The surface that this antibody Fv covered on its target, a bacterial colicin, was a row of β-strands together with a neighbouring helix and several loops. It offered a mixture of exposed hydrophobic side chains, charged groups and accessible backbone.

Target sequence: MIENKKKLPDWLRLCASLALLGEIYPNIRMVALKLVNKTLILRYYLDREPTEYDFDSIEVVEMEISSLTTRDEILHSNVECLYSNLPIGKLDYLDGAIYARREYNN

Starting Fv: VH: DVQLVESGGGLVQPGGSRKLSCSASGFTLSKYSMHWVRQAPEKGLEWVAYISKVRDPTYYADTVKGRFTISRDDPKNTLFLQMTSLRSEDTAMYYCVREIRISNDKVMDFWGQGTTLTVSS VL: DIVMTQATSSVPVTPGESVSISCRSSKSVDPEYARRNFYWFLQRPGQSPQLLIYRGSTRFSGVPDRFSGSGSGTAFTLTISRLEAEDVGVYYCMQSQFNPYTFGAGTKLELK

In silico complex, binder last:
Amino acid sequence: MIENKKKLPDWLRLCASLALLGEIYPNIRMVALKLVNKTLILRYYLDREPTEYDFDSIEVVEMEISSLTTRDEILHSNVECLYSNLPIGKLDYLDGAIYARREYNN
Amino acid sequence: DVQLVESGGGLVQPGGSRKLSCSASGFTLSKYSMHWVRQAPEKGLEWVAYISKVRDPTYYADTVKGRFTISRDDPKNTLFLQMTSLRSEDTAMYYCVREIRISNDKVMDFWGQGTTLTVSS
Amino acid sequence: DIVMTQATSSVPVTPGESVSISCRSSKSVDPEYARRNFYWFLQRPGQSPQLLIYRGSTRFSGVPDRFSGSGSGTAFTLTISRLEAEDVGVYYCMQSQFNPYTFGAGTKLELK
Repeated sequence: MIENKKKLPDWLRLCASLALLGEIYPNIRMVALKLVNKTLILRYYLDREPTEYDFDSIEVVEMEISSLTTRDEILHSNVECLYSNLPIGKLDYLDGAIYARREYNN
Repeated sequence: DVQLVESGGGLVQPGGSRKLSCSASGFTLSKYSMHWVRQAPEKGLEWVAYISKVRDPTYYADTVKGRFTISRDDPKNTLFLQMTSLRSEDTAMYYCVREIRISNDKVMDFWGQGTTLTVSS
Repeated sequence: DIVMTQATSSVPVTPGESVSISCRSSKSVDPEYARRNFYWFLQRPGQSPQLLIYRGSTRFSGVPDRFSGSGSGTAFTLTISRLEAEDVGVYYCMQSQFNPYTFGAGTKLELK
């Protein structure tokens, strides 16, 4: 039996997309989200090991999402910055990706 | 050295108000998310309130929502918990707690000594 | 709210022995997220709580290696090997995967 995968709510896709305006930088490979029981997980996949800059940057996006949502929608959030060198199609996009960097195989 | 010193507790009548203070030293309070956690006598720990370092969004336990307000004065390096409509079940030791980030994890790494609030007639 | 259950409220102990403390949560997002957001604290007599374990099994800075955490999903264990007299106090588990953060009721270790 194949279980249906959860989908990101449209309101969250919109809020997160607005929050990312002006916040994407070259090292971000993918931004993925998960929402369970009003708990948001915001994940960056990076092309290098995370630094304090990356954590500071993702926390700005977390704050922007919080400012665009209500407590009935999101009560708690967490951020994650992960390095990965896997092909972008093999990254776990959680409940959905809202940004994916264009990548070329050379 | 990191220090968190709570004050402002003591005896209060039911229905009364009290403002707890937490003075931080050895670090810049505004760069950290902060919590209030309480511990009633002979009971476990209960999370009460949280203020985020990122533009100061606030969150509250349902048991105190609408009655308690967490805030901070960054120039004074001080965290506050304003409490109103106090009830006997609010009687507890109140701890000011710092949150730090270790890689992708957030932890409550430092707890103050606490200040005791007693709500009794 | 997520209920964190520490079934044992008190354990008499002798220095040098090994002891395990259990904690169960009423639900989880998934096994890894639950473990990542799981903590152990120790409150020694007359003191404030102090962090021992985060991420389910990672010792916080300065915590002796006789403390170890394990588990995932809804079941977690703290093990203290070669227990010392200073290890007495109340041990609390906590979860941060769901609001509000919730603690177990505590497991007290006391000398026999």

The structures and outcomes that follow are all computed predictions, plausible but untested by experiment. Binder residues are marked HC (heavy chain) or LC (light chain), and unmarked residues belong to the target. Numbering runs sequentially along each chain and follows no antibody scheme.

At the start, CDR-H2 lay against the helix at E59, M63 and E64, while CDR-H3 reached from F55 to the strand bearing E80 and C81. The light chain covered the strands around K34, I41 and H76. Each candidate was made from the current lead, initially this Fv, and its mutations were kept only if it improved on that lead.

The first candidate carried HC S103W, at a CDR-H3 serine that only grazed F55. It was predicted to bind far worse. No reliable placement of the Fv emerged, so the cause is uncertain, though the loop may have lacked room for an indole ring.

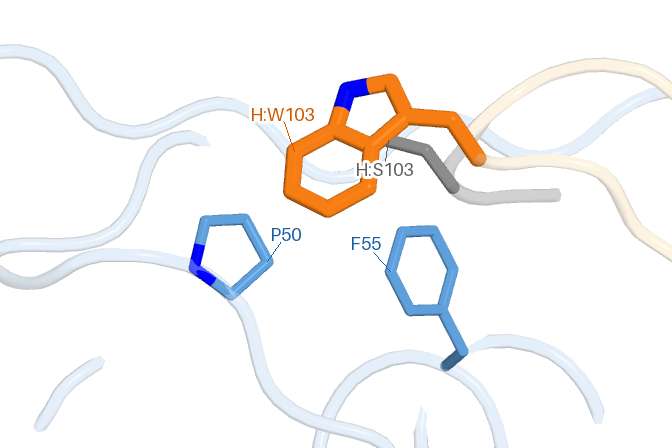
HC S103W near target P50 and F55, with the old side chain in gray, the new one in orange and target residues in blue. Each close-up shows one of several predicted models, with close polar atoms joined by dashes; the discussion ignores those that don't recur across predictions.

LC Q97F replaced a CDR-L3 glutamine that made only glancing contact with T39. The modelled interaction became much stronger, and this candidate became the current lead. The phenylalanine lay against V36, T39 and I41, and its backbone hydrogen-bonded to T39. Nearby, LC Y33 left T39 and gained hydrogen bonds to R43 and E80, while LC V29 lost contact with V36. The ring probably covered a patch of β-branched side chains that the polar glutamine had left underused.

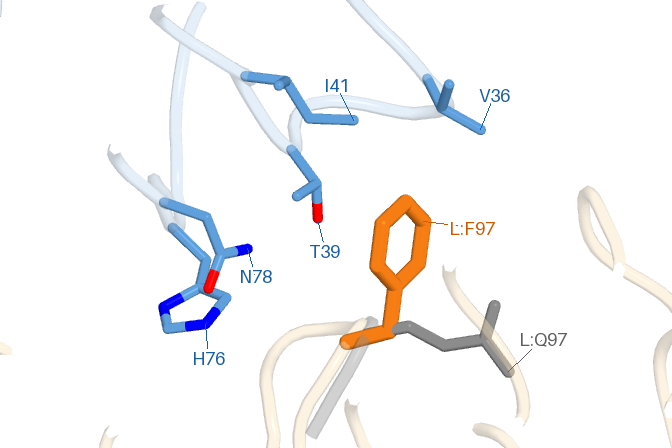
LC Q97F with target V36, T39, I41, H76 and N78.

The next candidate combined HC P57L, LC Y33N and LC F98V. The proline had rested on M63 and the phenylalanine on target V36 and N37, while the tyrosine had touched I41 and bonded to R43 and E80. Predicted binding fell sharply. HC L57 still met M63, but both smaller light-chain residues scarcely reached the target, and LC F97 lost I41. Removing aromatic cover from the strands was the likely cause, although no single mutation could be blamed.

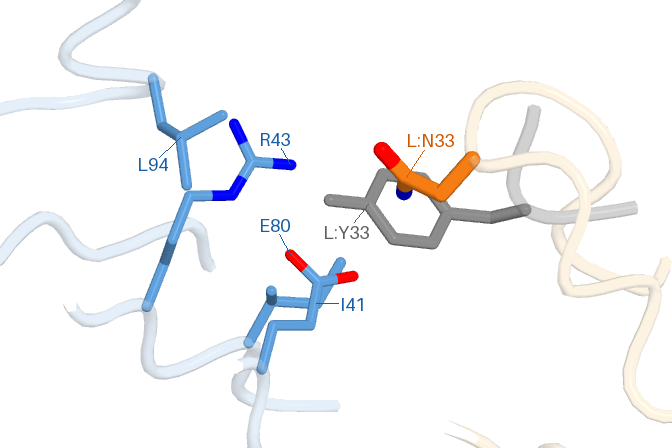
LC Y33N with target I41, R43, E80 and L94.

HC K53H, LC N37F and LC N99L were tried together. HC K53 had formed a salt bridge with E59, LC N37 had brushed N78, and LC N99 had lain against L75 and bonded to its backbone. The trio was predicted to stabilize the complex and was carried forward. The histidine held E59 through a hydrogen bond, the phenylalanine settled on N78, and the leucine covered L75 and H76. Elsewhere, HC P57 lost M63 and HC Y59 lost its bond to S66, but HC K65 no longer sat near the like charge of R71. Added packing may have outweighed the polar contacts given up, though the individual contributions were not separated.

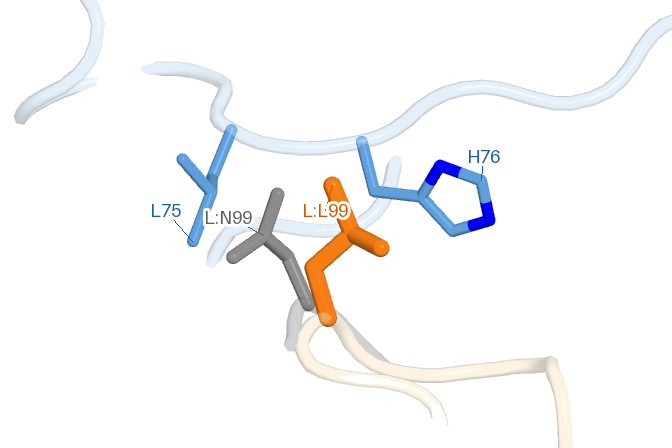
LC N99L with target L75 and H76.

HC T58W altered a CDR-H2 threonine whose backbone hydrogen-bonded to R71. The modelled interaction stayed about the same, and the threonine was retained. The bond survived, as one made by the main chain can. New contacts, including a salt bridge from LC E32 to R43, perhaps offset the loss of the hold of HC R55 on M63 and E64.

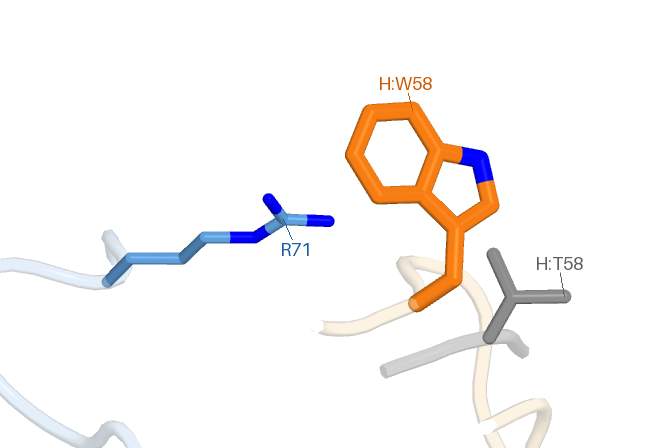
HC T58W beside target R71.

At the adjacent position, HC Y59S removed a ring that leaned on R71. Predicted binding was essentially unchanged, so the current lead stood. The serine hydrogen-bonded to R71, apparently a fair exchange for the packing, even though HC K65 again approached R71 and HC R55 lost its salt bridge to E64.

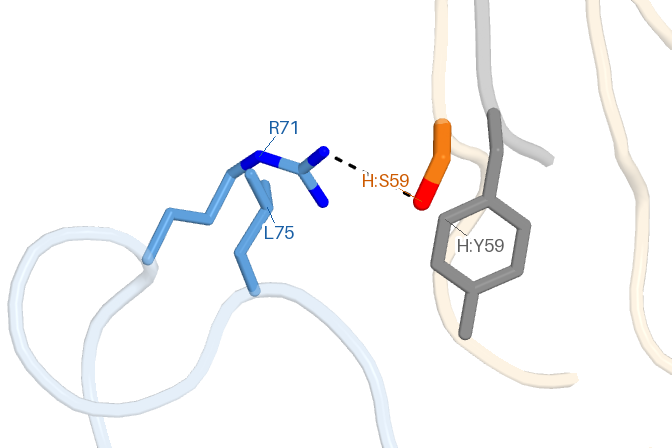
HC Y59S with target R71 and L75.

Another candidate joined HC Y59I with LC Y33G and LC F98L. HC Y59 had touched R71, LC Y33 had spanned K34, I41 and R43, and LC F98 had covered V36. The modelled interaction became much weaker. The isoleucine hardly reached the target, the glycine made no lasting contact, and the leucine shifted to target N37 and T39. LC F97 also lost its packing on T39, and LC E32 replaced LC D30 as the partner of K34. As with LC Y33N, loss of the tyrosine was a plausible cause, but the accompanying mutations obscured its share.

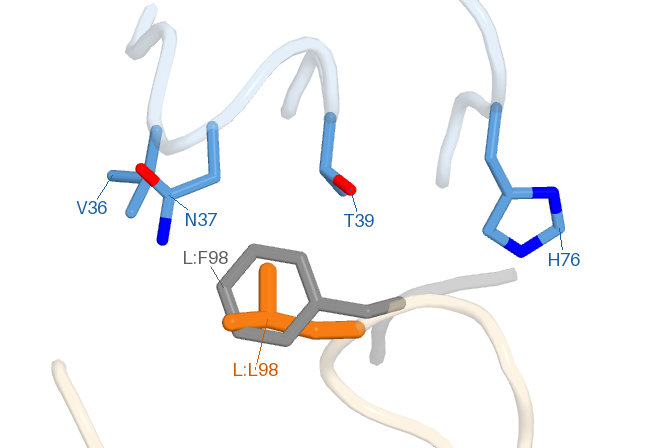
LC F98L with target V36, N37, T39 and H76.

LC R36W exchanged a CDR-L1 arginine that lay along E80 and formed a salt bridge with it. This candidate was predicted to bind worse. Tryptophan preserved the packing but could not pair with the carboxylate, which suggested that positive charge mattered here.

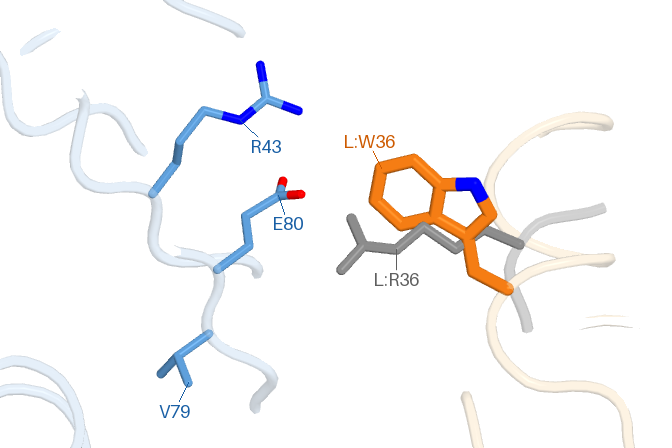
LC R36W with target R43, V79 and E80.

In CDR-H3, HC K106W replaced a lysine in marginal contact with E59. The mutation was predicted to destabilize the complex severely. The binding geometry could not be defined with confidence, and so faint an original contact does not explain the loss. Added bulk or the removal of charge near the acidic helix might have contributed.

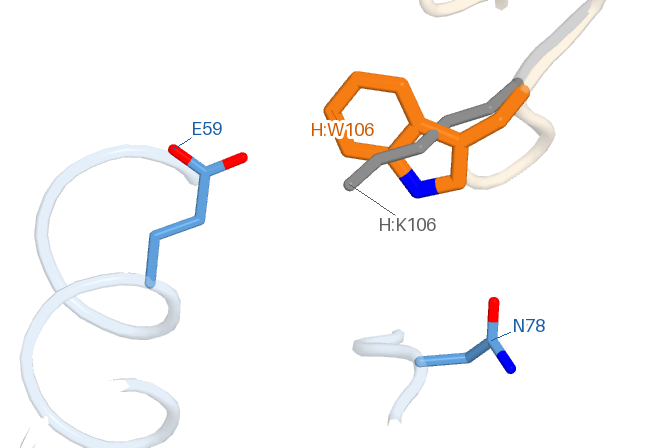
HC K106W, overlaid on the earlier design's pose, with target E59 and N78.

HC N104K was paired with LC Y101G. The asparagine had nestled against F55 and E80 while hydrogen-bonding to the backbone of C81, and the tyrosine had rested on H76. Binding was predicted to be far worse, and no dependable arrangement of the complex was found. Contacts in both CDR3 loops were presumably disturbed at once.

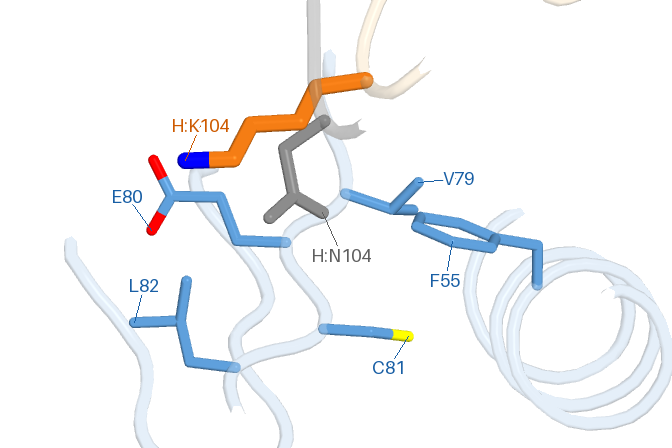
HC N104K with target F55, V79, E80, C81 and L82.

HC Y59W and LC R36K revisited the tyrosine on R71 and the arginine paired with E80. The modelled interaction grew stronger, and both mutations entered the current lead. The lysine kept the packing and the salt bridge, consistent with a preference for positive charge. The tryptophan stayed on R71 and added a hydrogen bond to the backbone of L75. That bond was a plausible source of the gain, but neither mutation was tested alone.

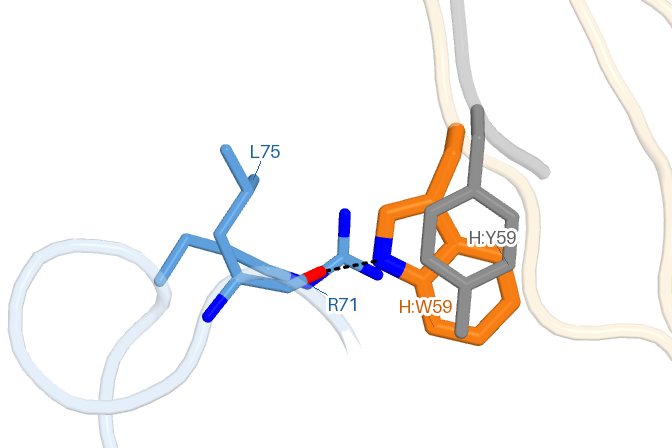
HC Y59W with target R71 and L75.

HC N104A and LC S96N changed the asparagine at F55, E80 and C81 and a serine whose backbone bonded to H76. The pair was predicted to destabilize the complex greatly. The resulting structure was too uncertain to interpret. Alanine cannot make a side-chain hydrogen bond to C81, which may have mattered, though LC N96 could also have disturbed its own loop.

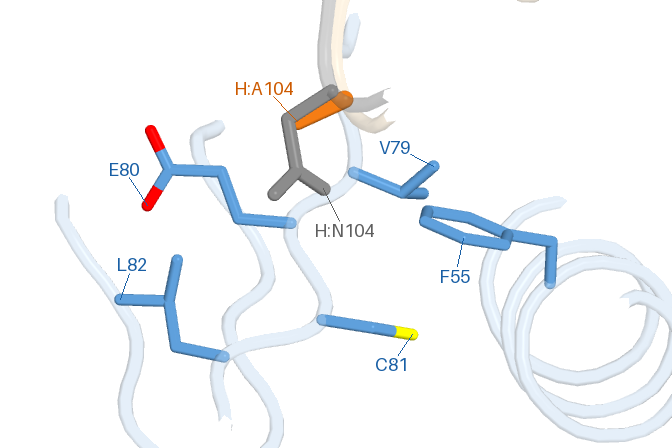
HC N104A with target F55 and V79 through L82.

HC N104Y then changed the same asparagine by itself. This candidate, too, was predicted to bind far worse. The tyrosine reached P50, C81 and L82 and hydrogen-bonded to E49, but it gave up F55, E80 and the bond to the C81 backbone. LC K36 also stopped packing against E80. The new contacts apparently could not replace the close fit of a small amide.

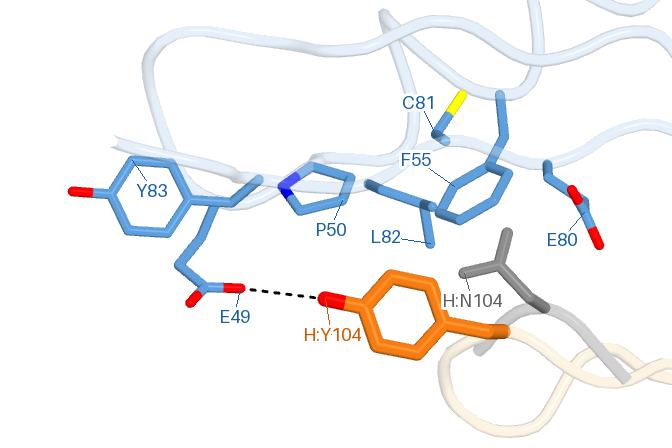
HC N104Y with target E49, P50, F55 and E80 through Y83.

HC S103M, HC N104E and LC Y101Q together replaced the serine skimming F55, the asparagine bonded to C81 and the tyrosine on H76. The modelled interaction weakened greatly, leaving no trustworthy picture of the interface. A glutamate beside E80 might have been repelled, but the other mutations could equally have contributed.

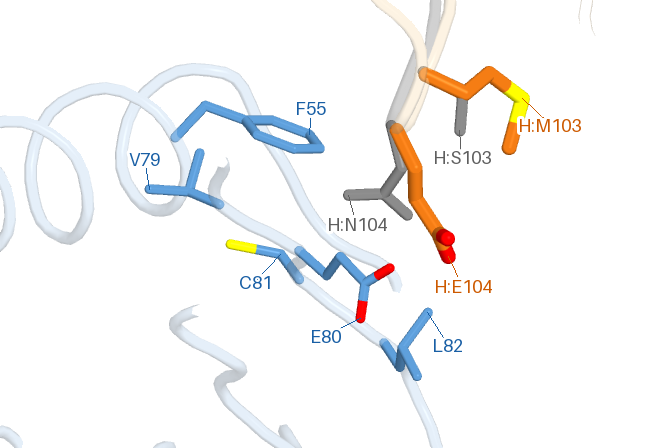
HC N104E and HC S103M, overlaid on the earlier design's pose, with target F55 and V79 through L82.

HC N104M was combined with LC Y33A, altering the asparagine at F55, E80 and C81 and the tyrosine that touched K34 and I41 and bonded to R43 and E80. A large loss of predicted binding followed. Methionine lay against F55, E80 and L82 without bonding to C81, while alanine had no persistent contact and LC F37 lost I41. The missing hydrogen bonds and aromatic packing probably outweighed a new salt bridge from LC R35 to E80.

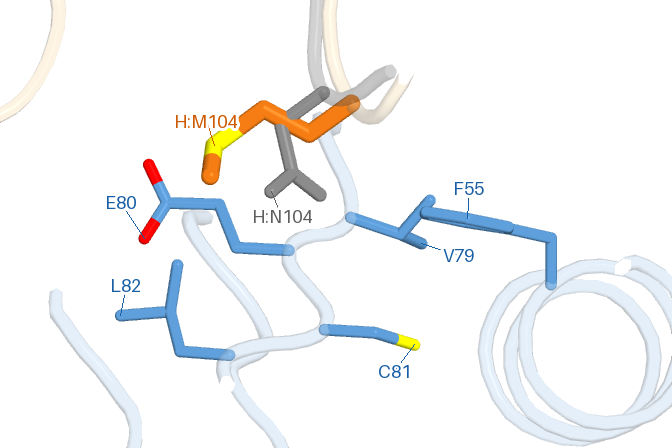
HC N104M with target F55, V79, E80, C81 and L82.

The best design overall was therefore the candidate that added HC Y59W and LC R36K to the earlier HC K53H, LC N37F, LC Q97F and LC N99L. It was predicted to bind far better than the starting Fv, and its interface was modelled with confidence.

Final Fv: VH: DVQLVESGGGLVQPGGSRKLSCSASGFTLSKYSMHWVRQAPEKGLEWVAYISHVRDPTWYADTVKGRFTISRDDPKNTLFLQMTSLRSEDTAMYYCVREIRISNDKVMDFWGQGTTLTVSS VL: DIVMTQATSSVPVTPGESVSISCRSSKSVDPEYARKFFYWFLQRPGQSPQLLIYRGSTRFSGVPDRFSGSGSGTAFTLTISRLEAEDVGVYYCMQSFFLPYTFGAGTKLELK

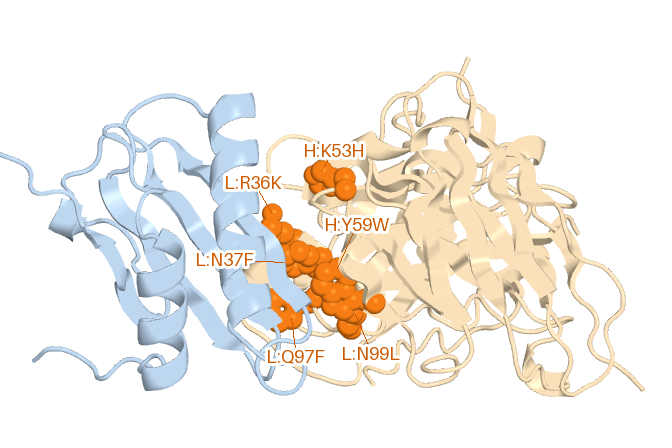
The final complex, with the target in pale blue, the binder in pale orange and side chains that differ from the start as orange spheres.

Against this target, the predictions favored aromatic and hydrophobic cover over the strands. The clearest case was LC F97 on V36, T39 and I41, while LC F37 on I41 and N78 and LC L99 on L75 and H76 were supported as part of a group. They also favored well-placed polar groups: the amide of HC N104 at the C81 backbone, a positive side chain at LC position 36 facing E80 and, judging only from combined mutations, LC Y33 bonding to R43 and E80. CDR-H2 was more permissive, with HC H53 at E59 and HC W59 at R71 and L75 in the preferred design. The changes to avoid, by these predictions, were tryptophan at HC position 103 or 106, replacement of HC N104, loss of the charge facing E80, and combinations that stripped the rings from LC Y33, LC F98 or LC Y101.